# Designing a nanobody against a DUF1801 protein

A tryptophan sits on a loop beside a methionine and three tyrosines, forming a largely aromatic patch on a DUF1801 domain-containing protein from Actinomycetes. Nearby runs a polar loop of threonine, lysine and aspartate. This site is the target for a 126-residue nanobody. Every structure and binding effect described here is computed, and none has been measured.

Target sequence: MAPQFATIDDYIASYPDDVQSILEEVRRTIRSAVPAPGETISYAMPTITLDGKPLVYFAAWKQHIGLYPIPRADEATERDLAPYRSTKDTVKLPFDKPIPYDLVKRLAELLVTKRAENAD

Starting nanobody: EVQLLESGGGLVQAGDSLRLSCAASGRTSSTGAMGWFRQAPGKEREFVAAIDFSDGSTYYADSVKGRFTISRDNAKNTVYLQMNSLKPEDTAIYYCAASKFDDESLLLNYNAYAYWGQGTQVTVSS

A model of the two together, with the target as the first chain:
């Protein structure tokens, strides 16, 4: 059975306290980079929206946070991302290492910039 | 958006092999992975196999490991499921599905797939 949650609050509440804290800080960090951010659940995952459209999905798994989609960034950012890249558009942030919130913010900023470039 | 067309299903005997095909058409540029799910009568749809388009990685349900192989023909936007050593327990409707995600954790769950074929019946008699 795949549980479905109506809100990010409900999703986060379903996890142990330490994971809840990480999820809340990921949520807060992404929101801080997005102008007028919205929230929803899509594909059974917490979703931050920009202008009503999904911008980034994030989810907790057994041993990491997953961020989707994270397209190729500039060379300097890719060097910082290299330990966390899993597949082409997937970034994994392991729980057994400090979560790199500064990098999460940079990724959210990248997504906002790319949205603006594609809209124009 | 994306249309998926399965083929290759049928009636076979236990121990036989069968190959399913799934042709993708439409706006396929955002597809990150494709997979196969199956649904036996009275049961929930379950994951069978997936292939990640970014690096070709493949994932399998434990019940089919070593017997089933998923593969892709990039030139034709077609994914295959080779099913060897078929058992009566493999009897199901097999569905092809497409996801924009390429993460293994997501691809095991049907919630990650936005596009589905109509399904093809595989029946394995003893």
């Amino acid at each position: 059975m795949a549980p479905q949650f109506a809100t990010i609050d409900d999703y986060i509440a379903s996890y142990p306290d330490d994971v809840q804290s990480i999820l809340e800080e990921v949520r807060r960090t992404i929101r801080s980079a997005v102008p007028a951010p919205g929230e929803t659940i899509s594909y059974a995952m917490p979703t931050i929206t920009l202008d009503g459209k999904p911008l980034v999905y994030f989810a907790a798994w057994k041993q990491h946070i997953g961020l989707y989609p994270i397209p190729r960034a500039d060379e300097a950012t890719e060097r910082d991302l290299a330990p966390y890249r899993s597949t082409k558009d997937t970034v994994k942030l392991p729980f057994d290492k400090p979560i790199p919130y500064d990098l999460v913010k940079r990724l959210a900023e990248l997504l906002v910039t790319k949205r603006a470039e594609n809209a124009d | 958006e994306v249309q998926l067309l399965e083929s290759g299903g049928g009636l076979v005997q236990a121990g036989d092999s069968l190959r399913l095909s799934c042709a993708a058409s439409g706006r396929t540029s955002s597809t990150g992975a494709m997979g196969w799910f199956r649904q036996a009568p009275g049961k929930e749809r379950e994951f069978v196999a997936a292939i990640d388009f970014s690096d070709g990685s493949t994932y399998y349900a434990d019940s089919v490991k070593g017997r089933f192989t998923i593969s892709r023909d990039n030139a034709k936007n077609t994914v295959y499921l080779q099913m060897n050593s078929l058992k009566p327990e493999d009897t199901a409707i097999y569905y092809c599905a497409a996801s924009k995600f390429d993460d293994e954790s997501l691809l095991l769950n049907y919630n990650a797939y936005a596009y589905w074929g109509q399904g093809t019946q595989v029946t394995v008699s003893s």

Numbering is sequential along each chain, with no antibody scheme applied. All changes are to the binder, whose CDR3 loop makes most of the starting contacts. Each candidate is built from the current lead and compared with it.

## 1. Ser54Asp/Asp102Asn

In CDR2, Ser54 rests against target Lys88. In CDR3, Asp102 hydrogen-bonds to target Thr87, Thr90 and the backbone of Asp89, close to that residue's like charge. Is binding gained or reduced with Ser54Asp/Asp102Asn?

Prediction: Neither; it is about the same, so the lead stays. Asp54 adds a hydrogen bond to the target's Lys88 backbone, while Asn102 holds only Thr87. The new bond and the relief of repulsion may offset the bonds lost.

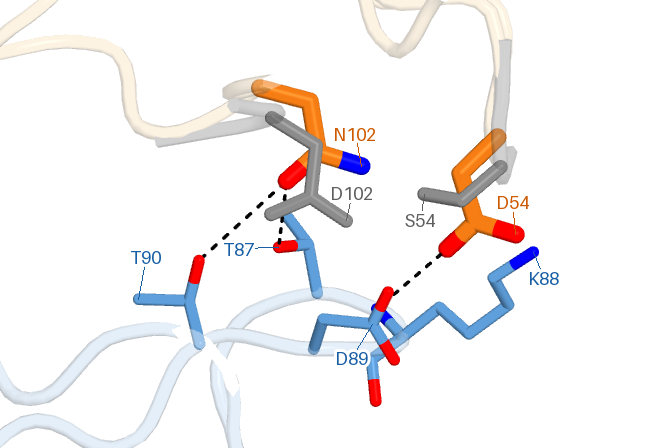
Ser54Asp/Asp102Asn beside target Thr87, Lys88, Asp89 and Thr90, with old side chains gray, new ones orange and target residues blue. Dashes in these pictures mark polar contacts in a single prediction; some don't hold up in repeat predictions, and the text doesn't count them.

## 2. Asp103Thr/Ser105Thr

CDR3's Asp103 hydrogen-bonds to target Tyr68 and forms a salt bridge with Lys92, while Ser105 touches target Trp61. I need a binder at least as good as the current lead. Does Asp103Thr/Ser105Thr clear that bar?

Prediction: No, it falls far short. The pose shifts, Thr103 meets target Met45 and Trp61, and Thr105 only grazes Trp61. Binder Asp102 takes over the salt bridge, and binder Lys100 loses target Tyr57. The original arrangement may depend on the charge at 103.

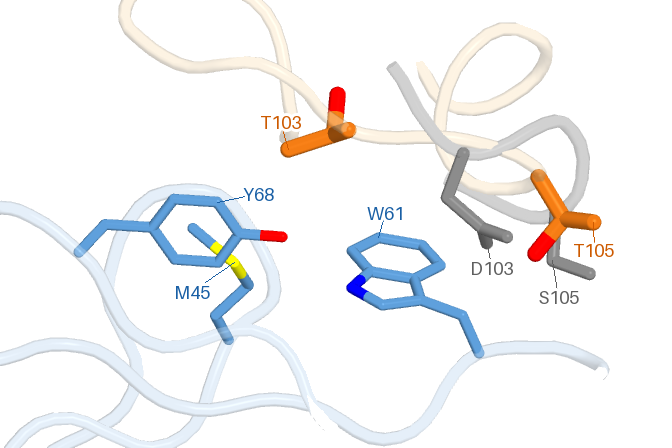
Asp103Thr/Ser105Thr near target Met45, Trp61 and Tyr68, with the old binder laid onto the new pose.

## 3. Phe101Ile/Asp102Leu

CDR3's Phe101 nestles among target Tyr43, Met45, Tyr57 and Tyr68, and Asp102 bonds to the polar loop. Claim: Phe101Ile/Asp102Leu binds better than the current lead. Agree or disagree?

Prediction: Disagree; it binds far worse, and no reliable pose emerges. Isoleucine lacks a flat ring to lay against tyrosines, and leucine's side chain cannot hydrogen-bond. Either loss could be responsible.

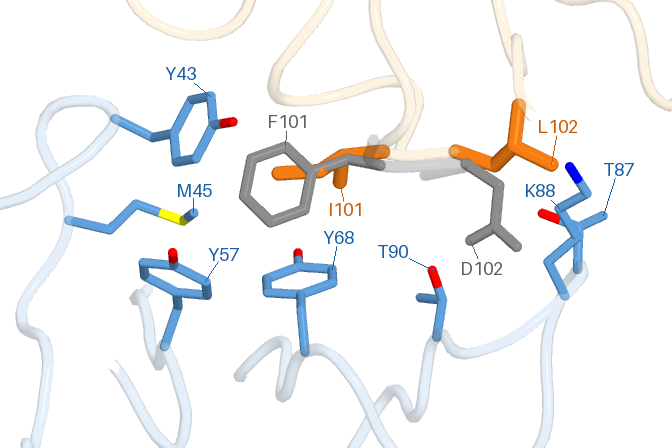
Phe101Ile/Asp102Leu with target Tyr43, Met45, Tyr57, Tyr68, Thr87, Lys88 and Thr90.

## 4. Asp102Asn/Leu106Phe

Asp102 bonds to the polar loop, and Leu106, also in CDR3, fits against target Met45, Trp61 and Tyr68. Is binding gained or reduced with Asp102Asn/Leu106Phe?

Prediction: Reduced. Asn102 touches target Thr87 without hydrogen bonds, and Phe106 trades target Tyr68 for Tyr43. The salt bridge to target Lys92 passes from binder Asp103 to Glu104, suggesting that the bulkier ring may unsettle CDR3.

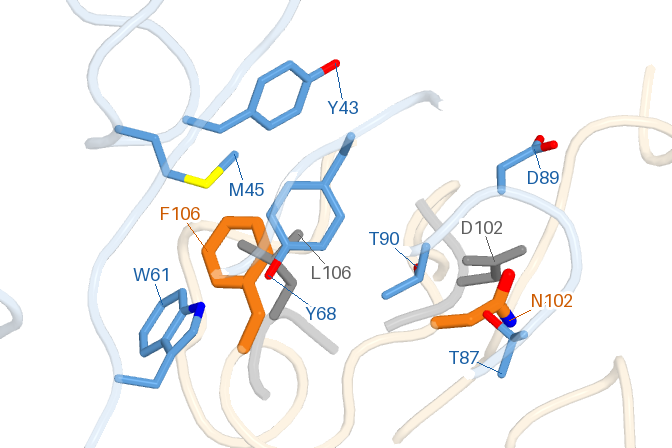
Asp102Asn/Leu106Phe with target Tyr43, Met45, Trp61, Tyr68, Thr87, Asp89 and Thr90.

## 5. Gly32Lys/Asn111Glu

Gly32 in CDR1 has no steady target contact, and Asn111 in CDR3 lies against target Ala44. Does Gly32Lys/Asn111Glu at least match the current lead?

Prediction: Yes, it surpasses it and becomes the lead. Lys32 forms a salt bridge with target Asp89, and Glu111 keeps Ala44 while hydrogen-bonding to target Gln4. Binder Asp52 and Asp55 also pair with target Lys88. Better charge matching is a plausible reason, though neither change is tested alone.

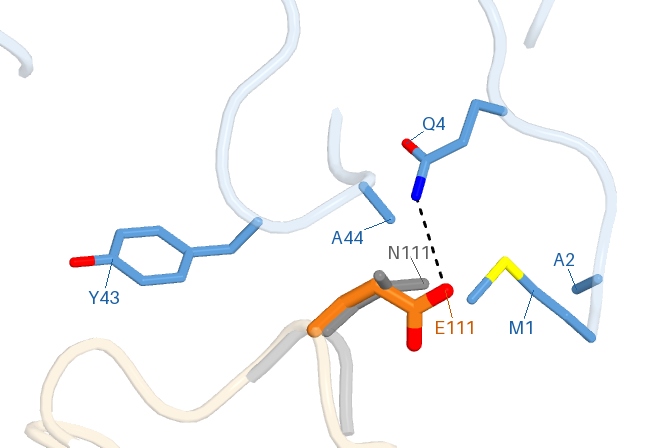
Asn111Glu near target Met1, Ala2, Gln4, Tyr43 and Ala44.

## 6. Asp102Ser/Ala114Val

Asp102 now bonds to target Lys88, Asp89 and Thr90, and CDR3's Ala114 touches target Tyr43. Claim: Asp102Ser/Ala114Val is the better binder. Agree or disagree?

Prediction: Disagree; it binds much worse. Ser102 keeps only backbone hydrogen bonds, to target Thr87 and Thr90, while Val114 still touches Tyr43. The salt bridges to target Lys88 and Lys92 disappear. Serine may be too short to organize this region, although valine could share the blame.

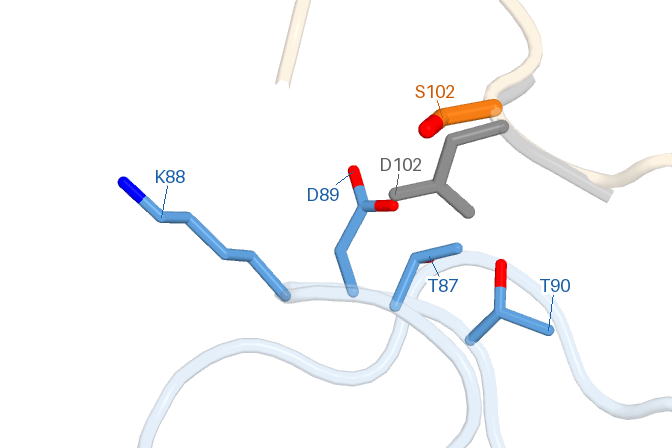
Asp102Ser beside target Thr87, Lys88, Asp89 and Thr90.

## 7. Lys32Leu/Glu111Val

Lys32 pairs with target Asp89, and Glu111 contacts target Gln4 and Ala44. Is binding gained or reduced with Lys32Leu/Glu111Val?

Prediction: Reduced. Leu32 reaches Asp89 but offers it no opposite charge, and Val111 only brushes target Tyr43 and Ala44. The bridges to target Lys88 also go. Hydrophobic side chains seem poor substitutes at one or both positions.

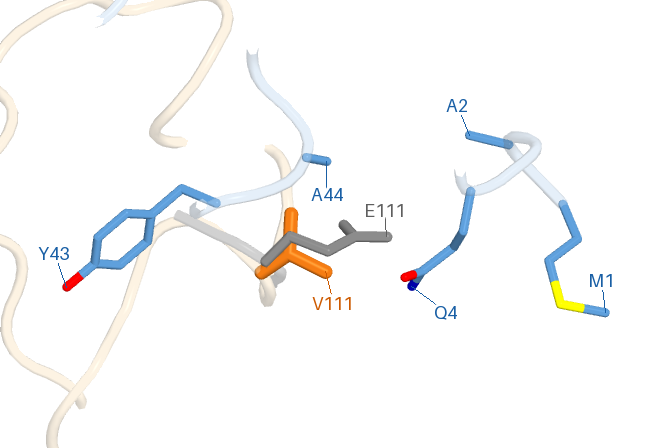
Glu111Val near target Met1, Ala2, Gln4, Tyr43 and Ala44.

## 8. Phe101Glu/Asp103Ile

Phe101 sits among the target's tyrosines and Met45, while Asp103 bonds to target Tyr68 and Lys92. Does Phe101Glu/Asp103Ile meet the bar set by the current lead?

Prediction: No, it misses by a wide margin, with no dependable pose. The likely trouble is a double mismatch: a charge enters the aromatic patch, and a hydrocarbon replaces the lysine's partner.

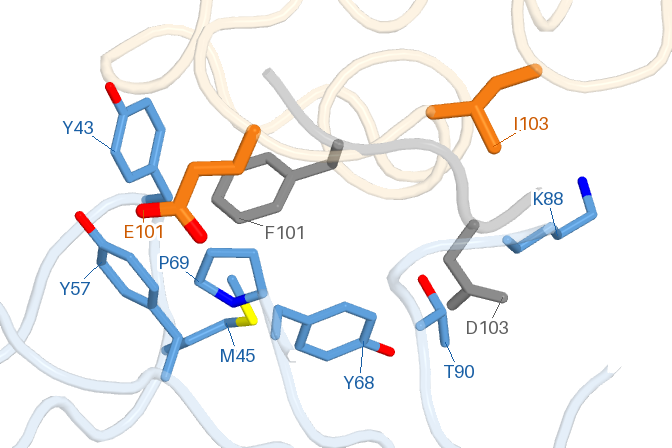
Phe101Glu/Asp103Ile laid onto the earlier design's pose, with target Tyr43, Met45, Tyr57, Tyr68, Pro69, Lys88 and Thr90.

## 9. Ala33Gly/Asp52Ile

Ala33 in CDR1 makes no lasting target contact, and Asp52 in CDR2 forms a salt bridge with target Lys88. Claim: Ala33Gly/Asp52Ile improves on the current lead. Agree or disagree?

Prediction: Agree, it binds better and takes the lead. Gly33 remains out of contact, while Ile52 settles against target Thr87. Both bridges to Lys88 are lost, but binder Asp102 regains its bonds to Thr87 and binder Ser54 returns to Lys88. Close packing may be worth more here than ion pairs, and glycine may help indirectly.

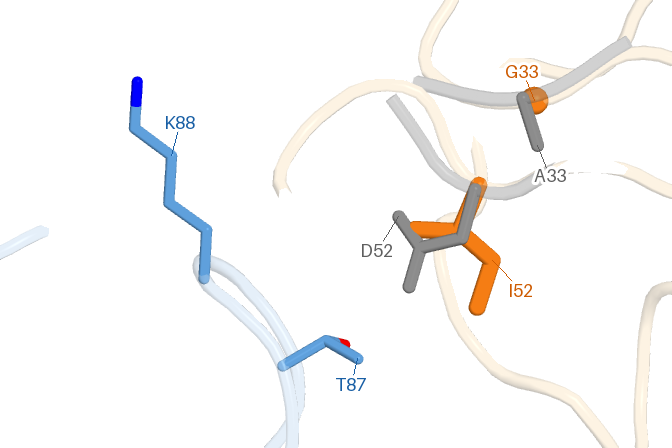
Ala33Gly/Asp52Ile with target Thr87 and Lys88.

## 10. Ser105Tyr/Ala112Tyr

Ser105 touches target Trp61, and Ala112 in CDR3 just grazes target Tyr43. Is binding gained or reduced with Ser105Tyr/Ala112Tyr?

Prediction: Greatly reduced. Tyr105 spans target Trp61, His64 and Lys92, and Tyr112 meets target Tyr43, Met45 and Trp61. Yet binder Ile52 loses Thr87, Asp103 loses its bond to Tyr68, and Glu111 loses Ala44. The added bulk may push the binder out of its seat.

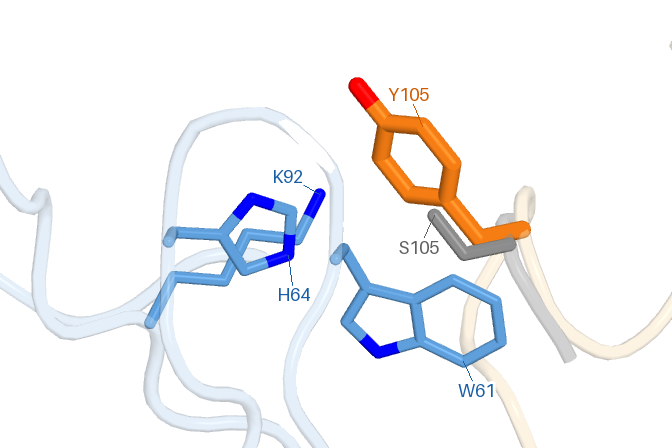
Ser105Tyr beside target Trp61, His64 and Lys92.

## 11. Leu108Arg/Ala112Tyr

CDR3's Leu108 has no steady target contact, and Ala112 sits at the edge of target Tyr43. Is Leu108Arg/Ala112Tyr at least as good as the current lead?

Prediction: No, it is far weaker. Arg108 finds no partner, and Tyr112 presses against target Tyr43 and Met45. The same three contacts vanish as in candidate 10, which points toward the shared tyrosine at 112.

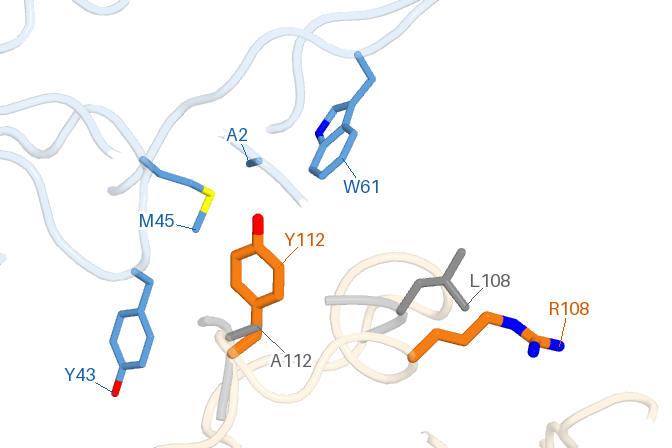
Leu108Arg/Ala112Tyr with target Ala2, Tyr43, Met45 and Trp61.

## 12. Ser105Tyr/Tyr110Ser

Ser105 touches target Trp61, and in the current lead CDR3's Tyr110 leans on target Met1. Claim: Ser105Tyr/Tyr110Ser binds better. Agree or disagree?

Prediction: Disagree; it is about equal, and the lead stays. Tyr105 again reaches target Trp61, His64 and Lys92, while Ser110 lets go of Met1. Either both changes matter little or their effects cancel.

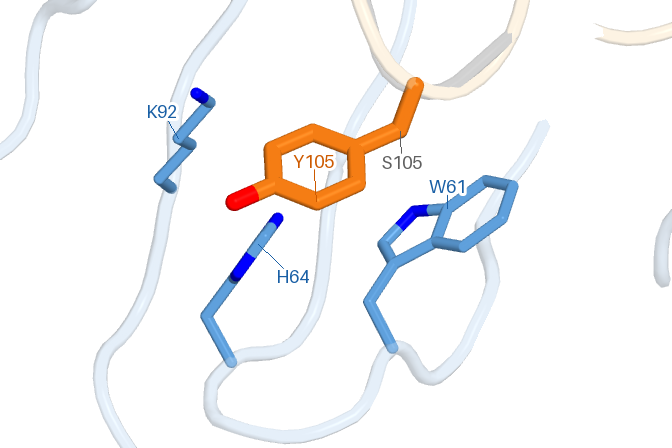
Ser105Tyr with target Trp61, His64 and Lys92.

## 13. Phe53Leu/Ser105Tyr

Phe53 in CDR2 makes no consistent target contact, and Ser105 lies beside target Trp61. Is binding gained or reduced with Phe53Leu/Ser105Tyr?

Prediction: Neither; it is essentially unchanged, and the lead is kept. Leu53 stays out of contact. Tyr105 touches the same three residues, but binder Asp103 loses its bridge to target Lys92 and binder Ser54 leaves Lys88. Position 105 appears to have room for a ring without clearly profiting from it.

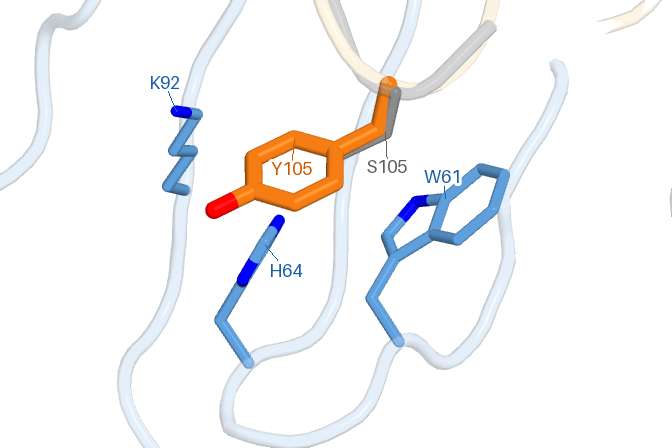
Ser105Tyr next to target Trp61, His64 and Lys92.

## 14. Lys100Leu/Ala112Tyr

CDR3's Lys100 lies along target Tyr43 and Tyr57, hydrogen-bonding to the latter, and Ala112 skims Tyr43. Does Lys100Leu/Ala112Tyr hold its own against the current lead?

Prediction: No, it falls well short. Both new residues touch only Tyr43, and the contacts of binder Ile52 with Thr87 and Ser105 with Trp61 vanish, as does Asp103's bond to Tyr68. Tyr112 again looks disruptive, so the cost of removing lysine is unclear.

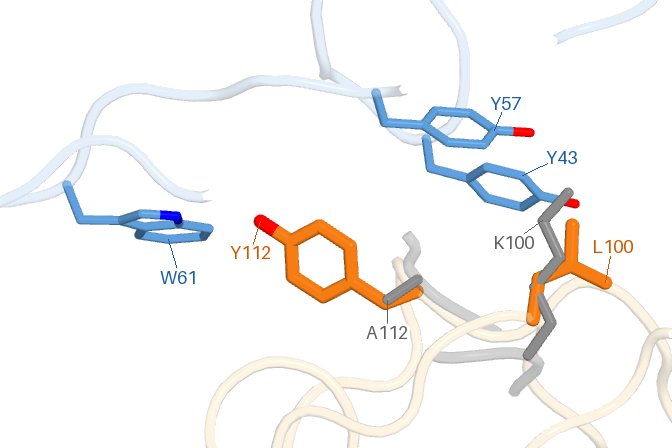
Lys100Leu/Ala112Tyr with target Tyr43, Tyr57 and Trp61.

## 15. Asp102Asn/Glu111Gly

Asp102 hydrogen-bonds along target Thr87 to Thr90, and Glu111 rests on target Ala44. Claim: Asp102Asn/Glu111Gly outdoes the current lead. Agree or disagree?

Prediction: Disagree; it binds far worse. Asn102 keeps bonds to target Thr87, Asp89 and Thr90, but Gly111 only grazes Tyr43, and binder Ile52 and Ser54 lose the polar loop. Since Asn102 is tolerated in candidate 1, glycine may be loosening CDR3, though the two backgrounds differ.

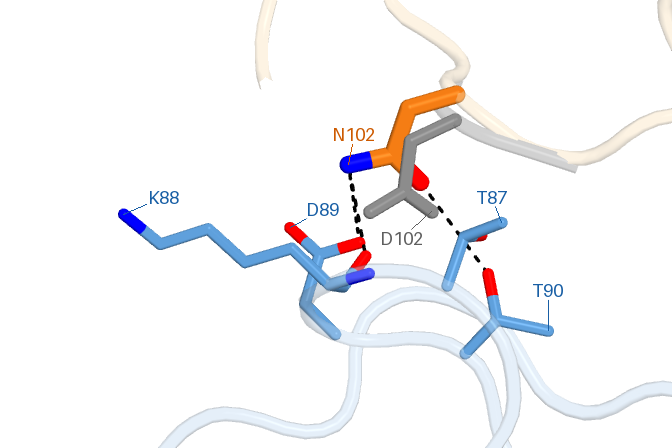
Asp102Asn beside target Thr87, Lys88, Asp89 and Thr90.

## 16. Ser54Ile/Phe101Leu

Ser54 touches target Lys88, and Phe101 contacts target Tyr43, Met45, Tyr57 and Tyr68. Is binding gained or reduced with Ser54Ile/Phe101Leu?

Prediction: Sharply reduced, with no trustworthy pose. Every candidate lacking Phe101 ends this way, suggesting that hydrophobicity alone cannot replace the ring, although each carries a second change.

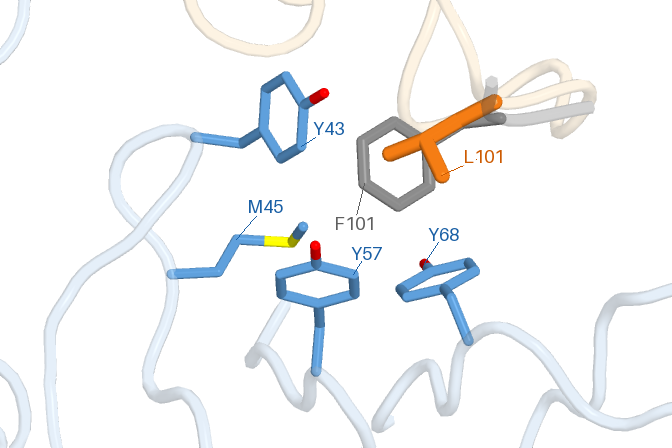
Phe101Leu among target Tyr43, Met45, Tyr57 and Tyr68.

## 17. Leu106Pro/Ala114Val

Leu106 fits against target Met45, Trp61 and Tyr68, and Ala114 touches target Tyr43. I need at least the current lead's binding. Does Leu106Pro/Ala114Val deliver it?

Prediction: No, it falls short. Pro106 keeps Trp61 and Tyr68 but loses Met45, and Val114 gains no new partner. Proline may fill the space poorly, though Val114 also appears in the weaker candidate 6.

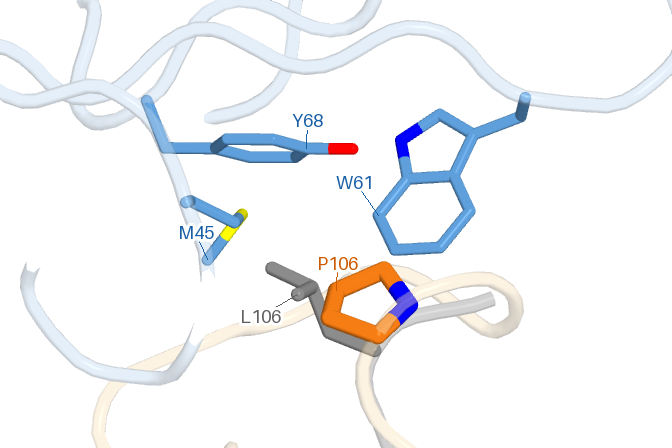
Leu106Pro with target Met45, Trp61 and Tyr68.

## What this target wants

The best design is candidate 9, carrying Gly32Lys/Ala33Gly/Asp52Ile/Asn111Glu. It has a confidently modelled interface and is predicted to bind better than the start.

Final nanobody: EVQLLESGGGLVQAGDSLRLSCAASGRTSSTKGMGWFRQAPGKEREFVAAIIFSDGSTYYADSVKGRFTISRDNAKNTVYLQMNSLKPEDTAIYYCAASKFDDESLLLNYEAYAYWGQGTQVTVSS

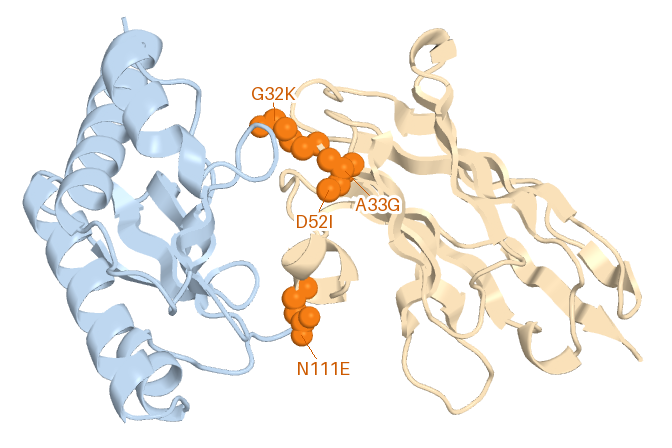
The final complex, with the target pale blue, the binder pale orange and side chains that differ from the start as orange spheres.

Because the changes come in pairs, preferences at single positions are inferences. At the target's aromatic patch, the predictions favor a phenylalanine ring at binder position 101 and leucine at 106. Alongside them, binder Lys100 bonds to target Tyr57, and an aspartate at 103 suits target Tyr68 and Lys92.

At the polar loop, they favor a hydrogen-bonding aspartate at binder position 102, lysine at 32 opposite target Asp89, and isoleucine at 52 against target Thr87, together with glycine at 33. Glutamate at 111 is favored beside target Ala44, while 105 tolerates either serine or tyrosine.

The predictions argue against removing the ring at 101, neutralizing 103, placing valine or glycine at 111, or enlarging the alanines at 112 and 114. Above all, they disfavor added contacts that displace those already holding the polar loop and target Tyr68.